The target is thioredoxin, a small redox protein, from a fungus of the Agaricineae. The site is a mostly helical surface that mixes nonpolar side chains with polar and charged ones.

Target sequence: MPINTINSSEEFKRIINSGKPVVIDFFAAWCNNCRITYPFFEEFSKDAPGVDFWKLDIDDHPDVSKEIDIKSLPTFIFFRSGAKVGEVLGADPAGLHGLIQTAKKATA

The starting binder is a 119-residue nanobody: QVQLQESGGGLVQAGGSLRLSCAASGTISNVIFSGWYRQAPGKQREWVAGILGSGRARYADFVKGRFTISRDNAKNTVFLQMNSLKPEDTAVYYCNRIIKGLGGVDTPWGKGTQVTVSS

In silico complex, binder last:
């Protein structure tokens, strides 16, 4: 399952309010740790049907980054019903897996 | 329940090498990720290296080619070869595994193995 990029602030709002658990990878092109951790995000997402997975380039969407107060990269956030439920900061594959599994449990 | 035992730490001079091992007790299958973390006094645990079930390895940026993660699936063992060690590498090193089919729960952390690098 390819992970699609969020293309607008309006799309971001629609996605996090969709009624499904959503996990978003907040990244930037210059961020080495973002490139390092992406394979873990991609692999772990395969075991979480019912969860929506997206990525967002913070340089393309500074209003979103400011609104959710992104302070470090990568940041992975689990959203449900428009609200942040949990997050993982930086390169932490075990933490990322845990976040995704929490989102998976919310699909039940 | 699977338990993990780290070994291979010790005291080494800067520039030296150590090889860490992570053995699992019990039967494990369907390992989708094995990783090494470290924690220095007063700091949060940080990821060092990981290897996916496919064999794809990734390393934290600070590793800079000095460490190599590998595994022996027949023995359920994961290794971390650490070369060109620096005093900044001084920490307790922990391994972790992610196993598909355990209800999405990671294995418990082991007790770790101390690595001390003197200048």

Numbering runs sequentially along each chain, without an antibody scheme. The target site includes the aromatic F40 and F44, the nonpolar I36, P39, P93 and A94, and the polar or charged N32, E43, D47, D92 and H97. All structures and outcomes here are computed predictions, plausible but untested by experiment. Each round mutates the baseline, meaning the best design so far.

Problem 1. Is complex formation favoured or disfavoured by L to K at position 52 with R to N at position 58?

Solution. Strongly disfavoured, the model predicts. In the baseline's CDR2, L52 rests against target F40 and E43, and R58 against target I36 and F40. The variant cannot be placed reliably on the target, so there are no new contacts to interpret. Both mutations are dropped.

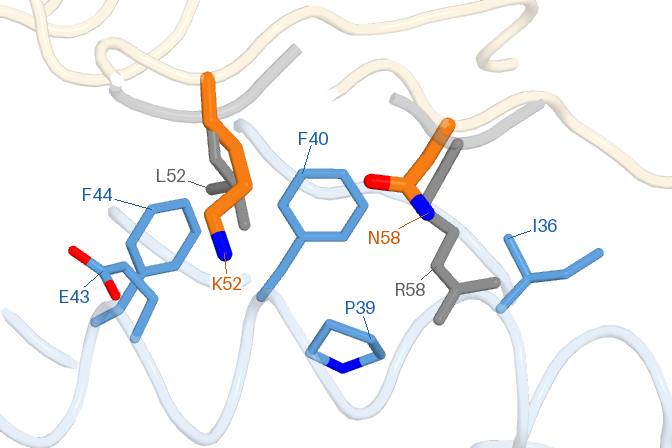
L to K at position 52 and R to N at position 58 near target I36, F40 and E43, with old side chains gray, new ones orange and target residues blue. Dashes in these pictures mark polar contacts in a single prediction; the text follows the consensus of the predictions, so the two can differ.

Problem 2. Could L to K at position 52 alone cost the binder some of its grip?

Solution. Yes, the predicted grip loosens greatly, and the baseline stands. Again no dependable binding arrangement emerges. A charged lysine probably suits the ring of target F40 less well than leucine does, despite the acidic E43 nearby.

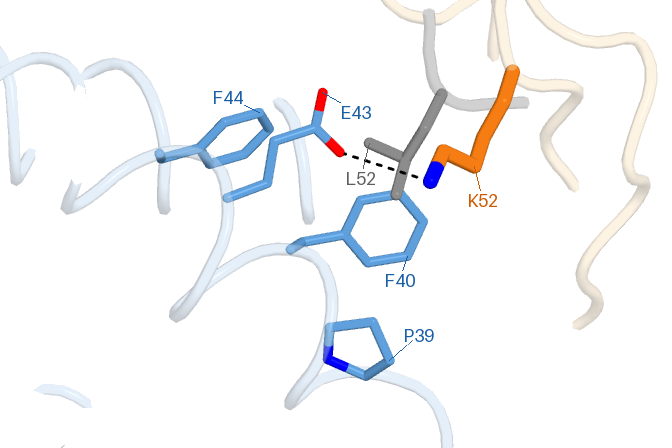
L to K at position 52, near target F40 and E43.

Problem 3. Up, down, or flat: predicted binding after F to W at position 33 and K to P at position 100?

Solution. Far down, so neither is kept. In CDR1, W33 retains phenylalanine's contacts with target F40, F44 and P93 and adds A94. In CDR3, P100 gives up lysine's faint touch on target D47, while binder R56 leaves target P39. Either tryptophan's bulk or proline's rigidity could be responsible.

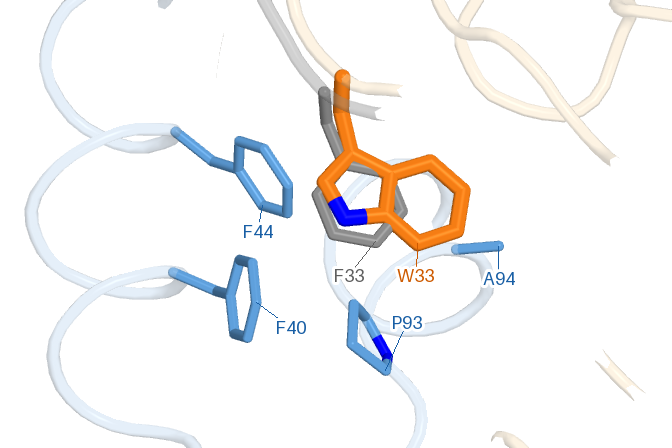
F to W at position 33, near target F40, F44, P93 and A94.

Problem 4. Should I to N at position 98 with G to Q at position 104 be avoided?

Solution. Yes, predicted binding drops, and this CDR3 pair is discarded. I98 lies against target F44 and H97, whereas N98 hydrogen-bonds to H97 but loses F44. Position 104 shifts from grazing target H97 and Q101 to grazing target A94 and G98. A new hydrogen bond from the binder's G101 backbone to target D47 apparently cannot compensate.

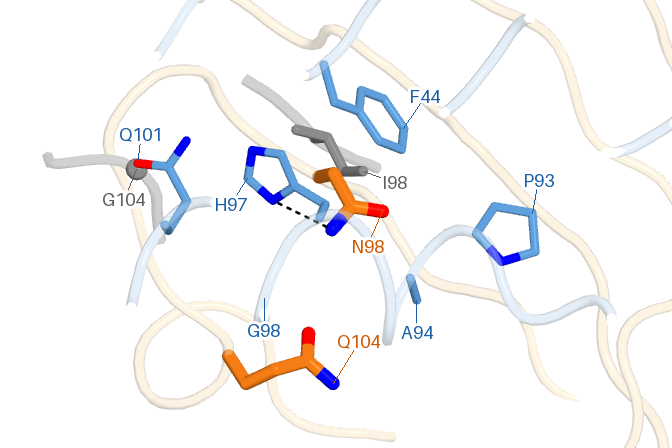
I to N at position 98 and G to Q at position 104, near target F44, A94 and H97.

Problem 5. Is K to H at position 100 predicted to improve on the baseline?

Solution. No, it is roughly equal, and lysine stays. Histidine settles against target D47, which lysine only brushes, and binder L52 reaches target P39. Extra contact does not always bring an advantage.

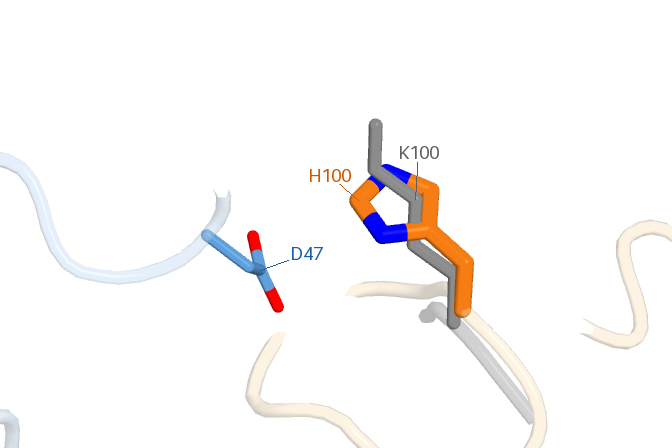
K to H at position 100, near target D47.

Problem 6. Is complex formation favoured or disfavoured by L to K at position 52 with D to E at position 106?

Solution. Disfavoured in the model, so the baseline holds. K52 keeps leucine's contacts with target F40 and E43, but E106 in CDR3 loses aspartate's hydrogen bond to target H97. Binder F33 and R56 release target F44 and P39, respectively, although binder Y37 meets target D92 and binder K100 forms a salt bridge with target D47. Why this pair fares less badly than K52 alone is unclear.

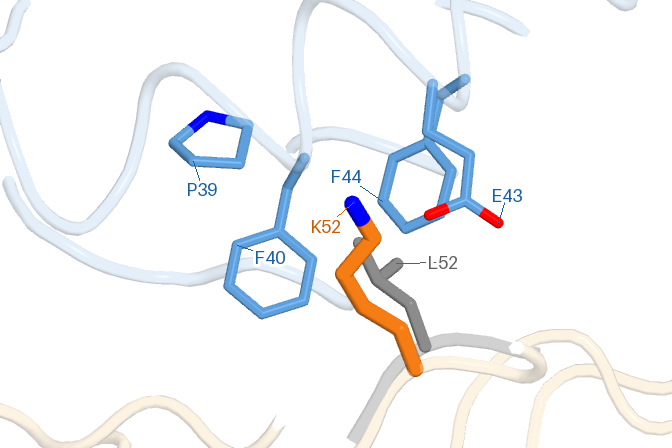
L to K at position 52, near target P39, F40, E43 and F44.

Problem 7. Could R to W at position 58 with I to S at position 98 cost the binder some grip?

Solution. Yes, the computed grip loosens sharply, and both are rejected. W58 keeps target F40 but trades I36 for P39, while the small S98 keeps target H97 but loses F44. Binder I32 gains target H97, yet binder D106 loses its hydrogen bond there, and binder R56 leaves target P39. The blame cannot be divided between the mutations.

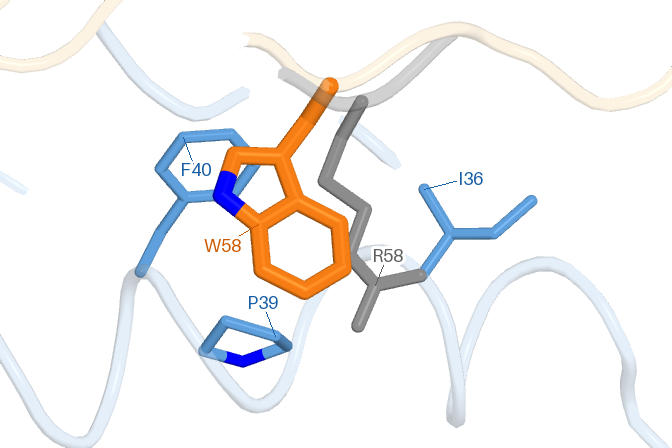
R to W at position 58, near target I36, P39 and F40.

Problem 8. Up, down, or flat: predicted binding after G to N at position 104?

Solution. Flat, so glycine remains. Where glycine skims target H97 and Q101, asparagine leans on H97, but binder D106 loses its hydrogen bond to that histidine. The gain and loss may cancel.

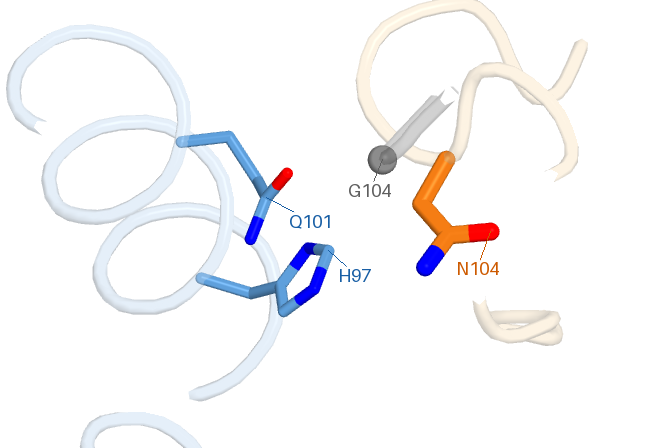
G to N at position 104, near target H97 and Q101.

Problem 9. Should I to A at position 32 with R to H at position 56 be avoided?

Solution. Yes, modelled binding falls, and neither is adopted. I32 in CDR1 touches target F44, and R56 in CDR2 lies along target P39. Neither replacement holds a lasting contact, probably because the shorter side chains cannot reach.

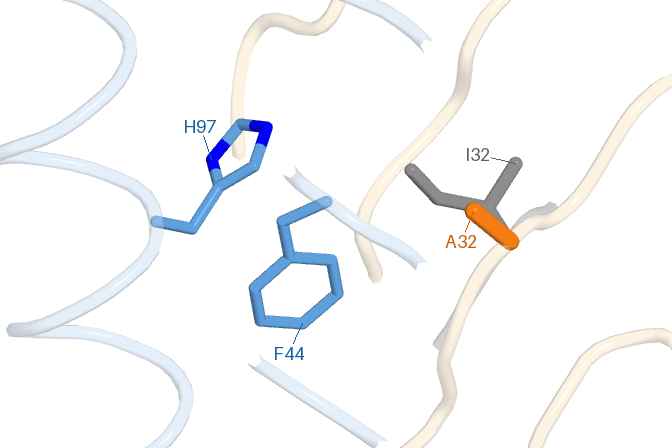
I to A at position 32, near target F44 and H97.

Problem 10. Is R to Q at position 58 with T to E at position 107 predicted to improve on the baseline?

Solution. Yes, an improvement, and this becomes the baseline. Q58 preserves arginine's packing against target I36 and F40, and its amide adds a hydrogen bond to the I36 backbone. In CDR3, where T107 has no stable partner, E107 hydrogen-bonds to target H97 in place of binder D106. Binder L52 also gains target P39. Either mutation, or both, may supply the benefit.

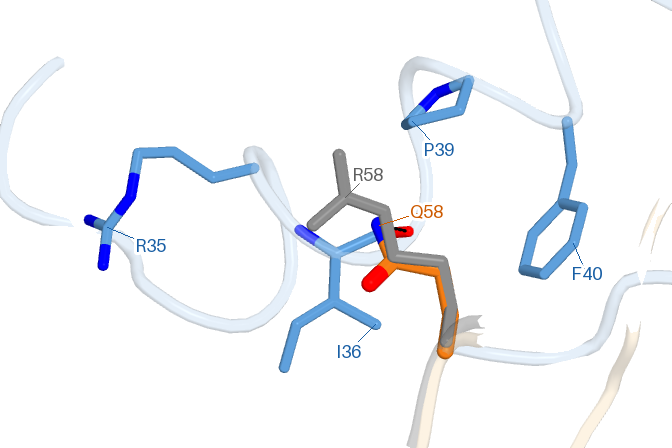
R to Q at position 58, near target I36, P39 and F40.

Problem 11. Is complex formation favoured or disfavoured by Y to I at position 59?

Solution. Neither; predicted formation is about the same, and tyrosine stays. Both side chains at this CDR2 position merely graze target I36, so the ring seems to contribute little to the interface.

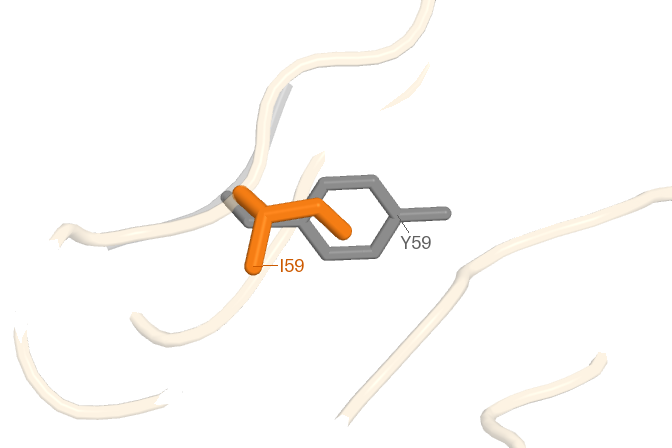
Y to I at position 59, with no target residue close enough to draw.

Problem 12. Could L to V at position 52 with I to N at position 98 cost the binder some grip?

Solution. Yes, the predicted grip is far looser, and the pair is dropped. The shorter V52 loses leucine's contacts with target P39, F40 and E43, and binder Q58 lets go of target I36. N98 retains target F44 and H97 and adds a hydrogen bond to H97. Binder I32, Y37 and G101 also gain contacts, so the losses in CDR2 are the likelier cause, though valine is not tested alone.

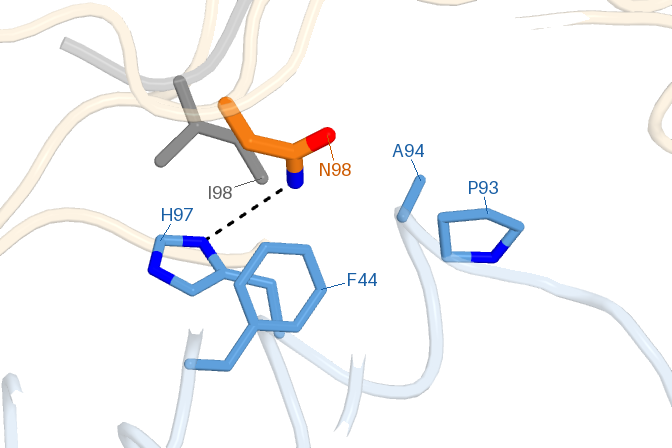
I to N at position 98, near target F44 and H97.

Problem 13. Up, down, or flat: predicted binding after Y to L at position 59?

Solution. Flat, leaving the baseline unchanged. Leucine, like tyrosine, hardly reaches target I36. Binder Q58 loses its hydrogen bond to the I36 backbone, which suggests that this bond alone is not decisive.

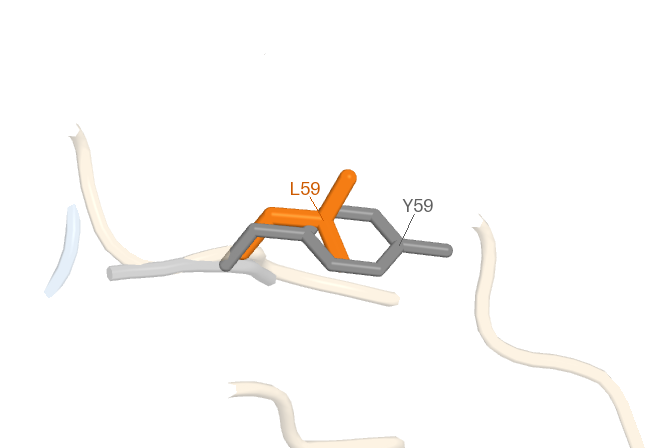
Y to L at position 59, with no target residue close enough to draw.

Problem 14. Should I to E at position 98 be avoided?

Solution. Not necessarily; it is predicted to be neutral, though isoleucine stays. Glutamate exchanges target F44 for A94 and keeps H97, now with a hydrogen bond. Binder I32 gains target H97 and the binder's G101 backbone bonds to target D47, while binder Q58 loses packing against target I36. The new contacts may offset the lost nonpolar ones.

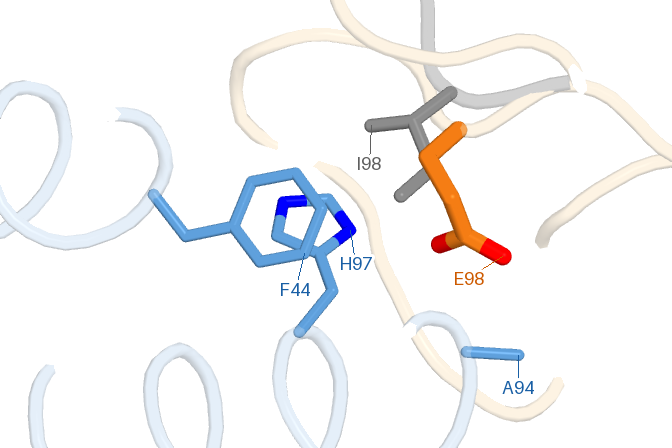
I to E at position 98, near target F44, A94 and H97.

Problem 15. Is F to Y at position 33 predicted to improve on the baseline?

Solution. Yes, an improvement, and Y33 is carried forward. Tyrosine sits against target F40, F44 and P93 just as phenylalanine does. An aromatic ring suits this nonpolar patch, but the contacts do not explain why the added hydroxyl helps.

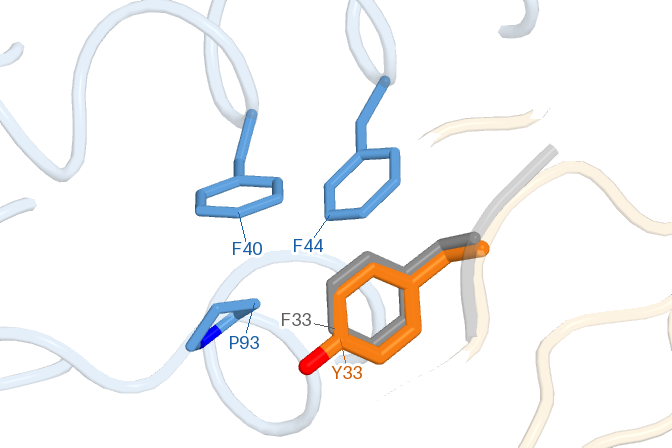
F to Y at position 33, near target F40, F44 and P93.

Problem 16. Is complex formation favoured or disfavoured by E to D at position 107?

Solution. Neither, by prediction, and glutamate remains. E107 rests on target H97 and hydrogen-bonds to it, whereas the shorter aspartate scarcely reaches it. The current baseline's salt bridge between binder K100 and target D47 also disappears. These polar contacts appear dispensable here.

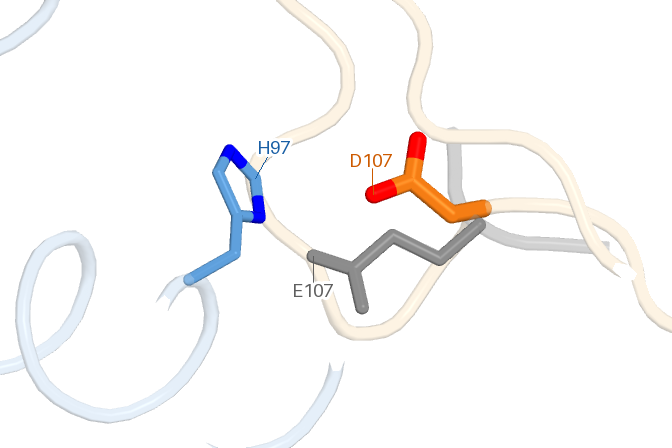
E to D at position 107, near target H97.

Problem 17. Could Y to S at position 33 with K to I at position 100 cost the binder some grip?

Solution. Yes, the modelled grip loosens, so neither is kept. S33 retains target F40 but loses F44 and P93, and I100 touches target D47 without lysine's salt bridge. Hydrogen bonds from binder Y37 to target D92 and from binder Q58 to target I36 also vanish. The missing ring is the likelier cause, since neutral variants also lack the salt bridge.

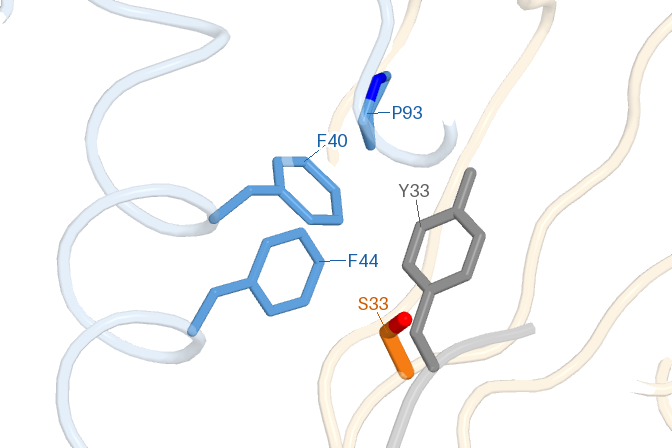
Y to S at position 33, near target F40, F44 and P93.

Problem 18. Up, down, or flat: predicted binding after Y to N at position 59?

Solution. Flat, and tyrosine is retained. Asparagine makes the same glancing contact with target I36. The binder loses Q58's hydrogen bond to target I36, K100's salt bridge and E107's packing against target H97, without evident cost.

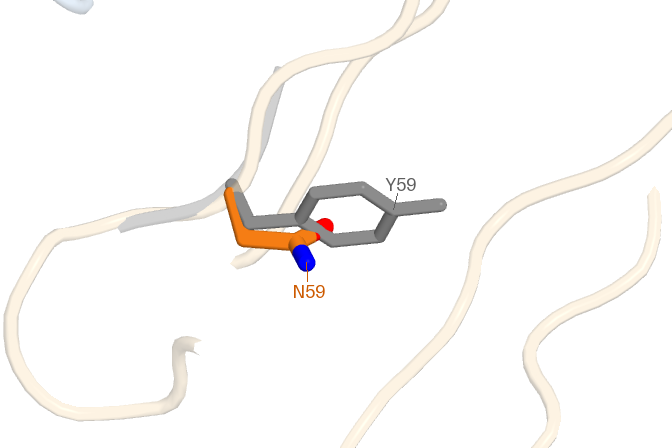
Y to N at position 59, with no target residue close enough to draw.

The best design comes from round 15 and is predicted to bind far better than the start. It carries F to Y at position 33, R to Q at position 58 and T to E at position 107, and its interface is modelled with confidence.

Final sequence: QVQLQESGGGLVQAGGSLRLSCAASGTISNVIYSGWYRQAPGKQREWVAGILGSGRAQYADFVKGRFTISRDNAKNTVFLQMNSLKPEDTAVYYCNRIIKGLGGVDEPWGKGTQVTVSS

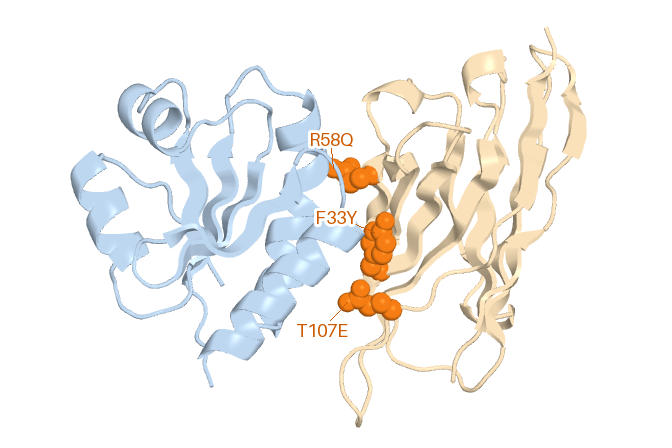
The final complex, with the target pale blue, the binder pale orange and side chains that differ from the start as orange spheres.

The predictions favour a binder that covers the nonpolar surface around target F40, F44 and P93. On the binder, that means an aromatic ring at position 33, preferably tyrosine, and leucine at 52, supported by I32, R56 and I98. Position 98 also tolerates glutamate. The framework contributes too, although it is never mutated: binder W47 lies against target I36, F40, A91 and P93, Y37 bonds to target D92 and A94, D61 bonds to target N32, and W109 touches target A94.

Around that core, the predictions favour binder Q58 and E107 as a pair, polar side chains that reach the target's I36 backbone and H97. Individual polar contacts seem negotiable, and binder positions 59, 100, 104 and 107 accept the single substitutions tried.

The clearest thing to avoid is lysine at binder position 52. The predictions also disfavour combinations that shorten the side chains at 32, 33, 52 or 56, put asparagine or serine at 98, or introduce tryptophan at 33 or 58, though none of those mutations is tested alone.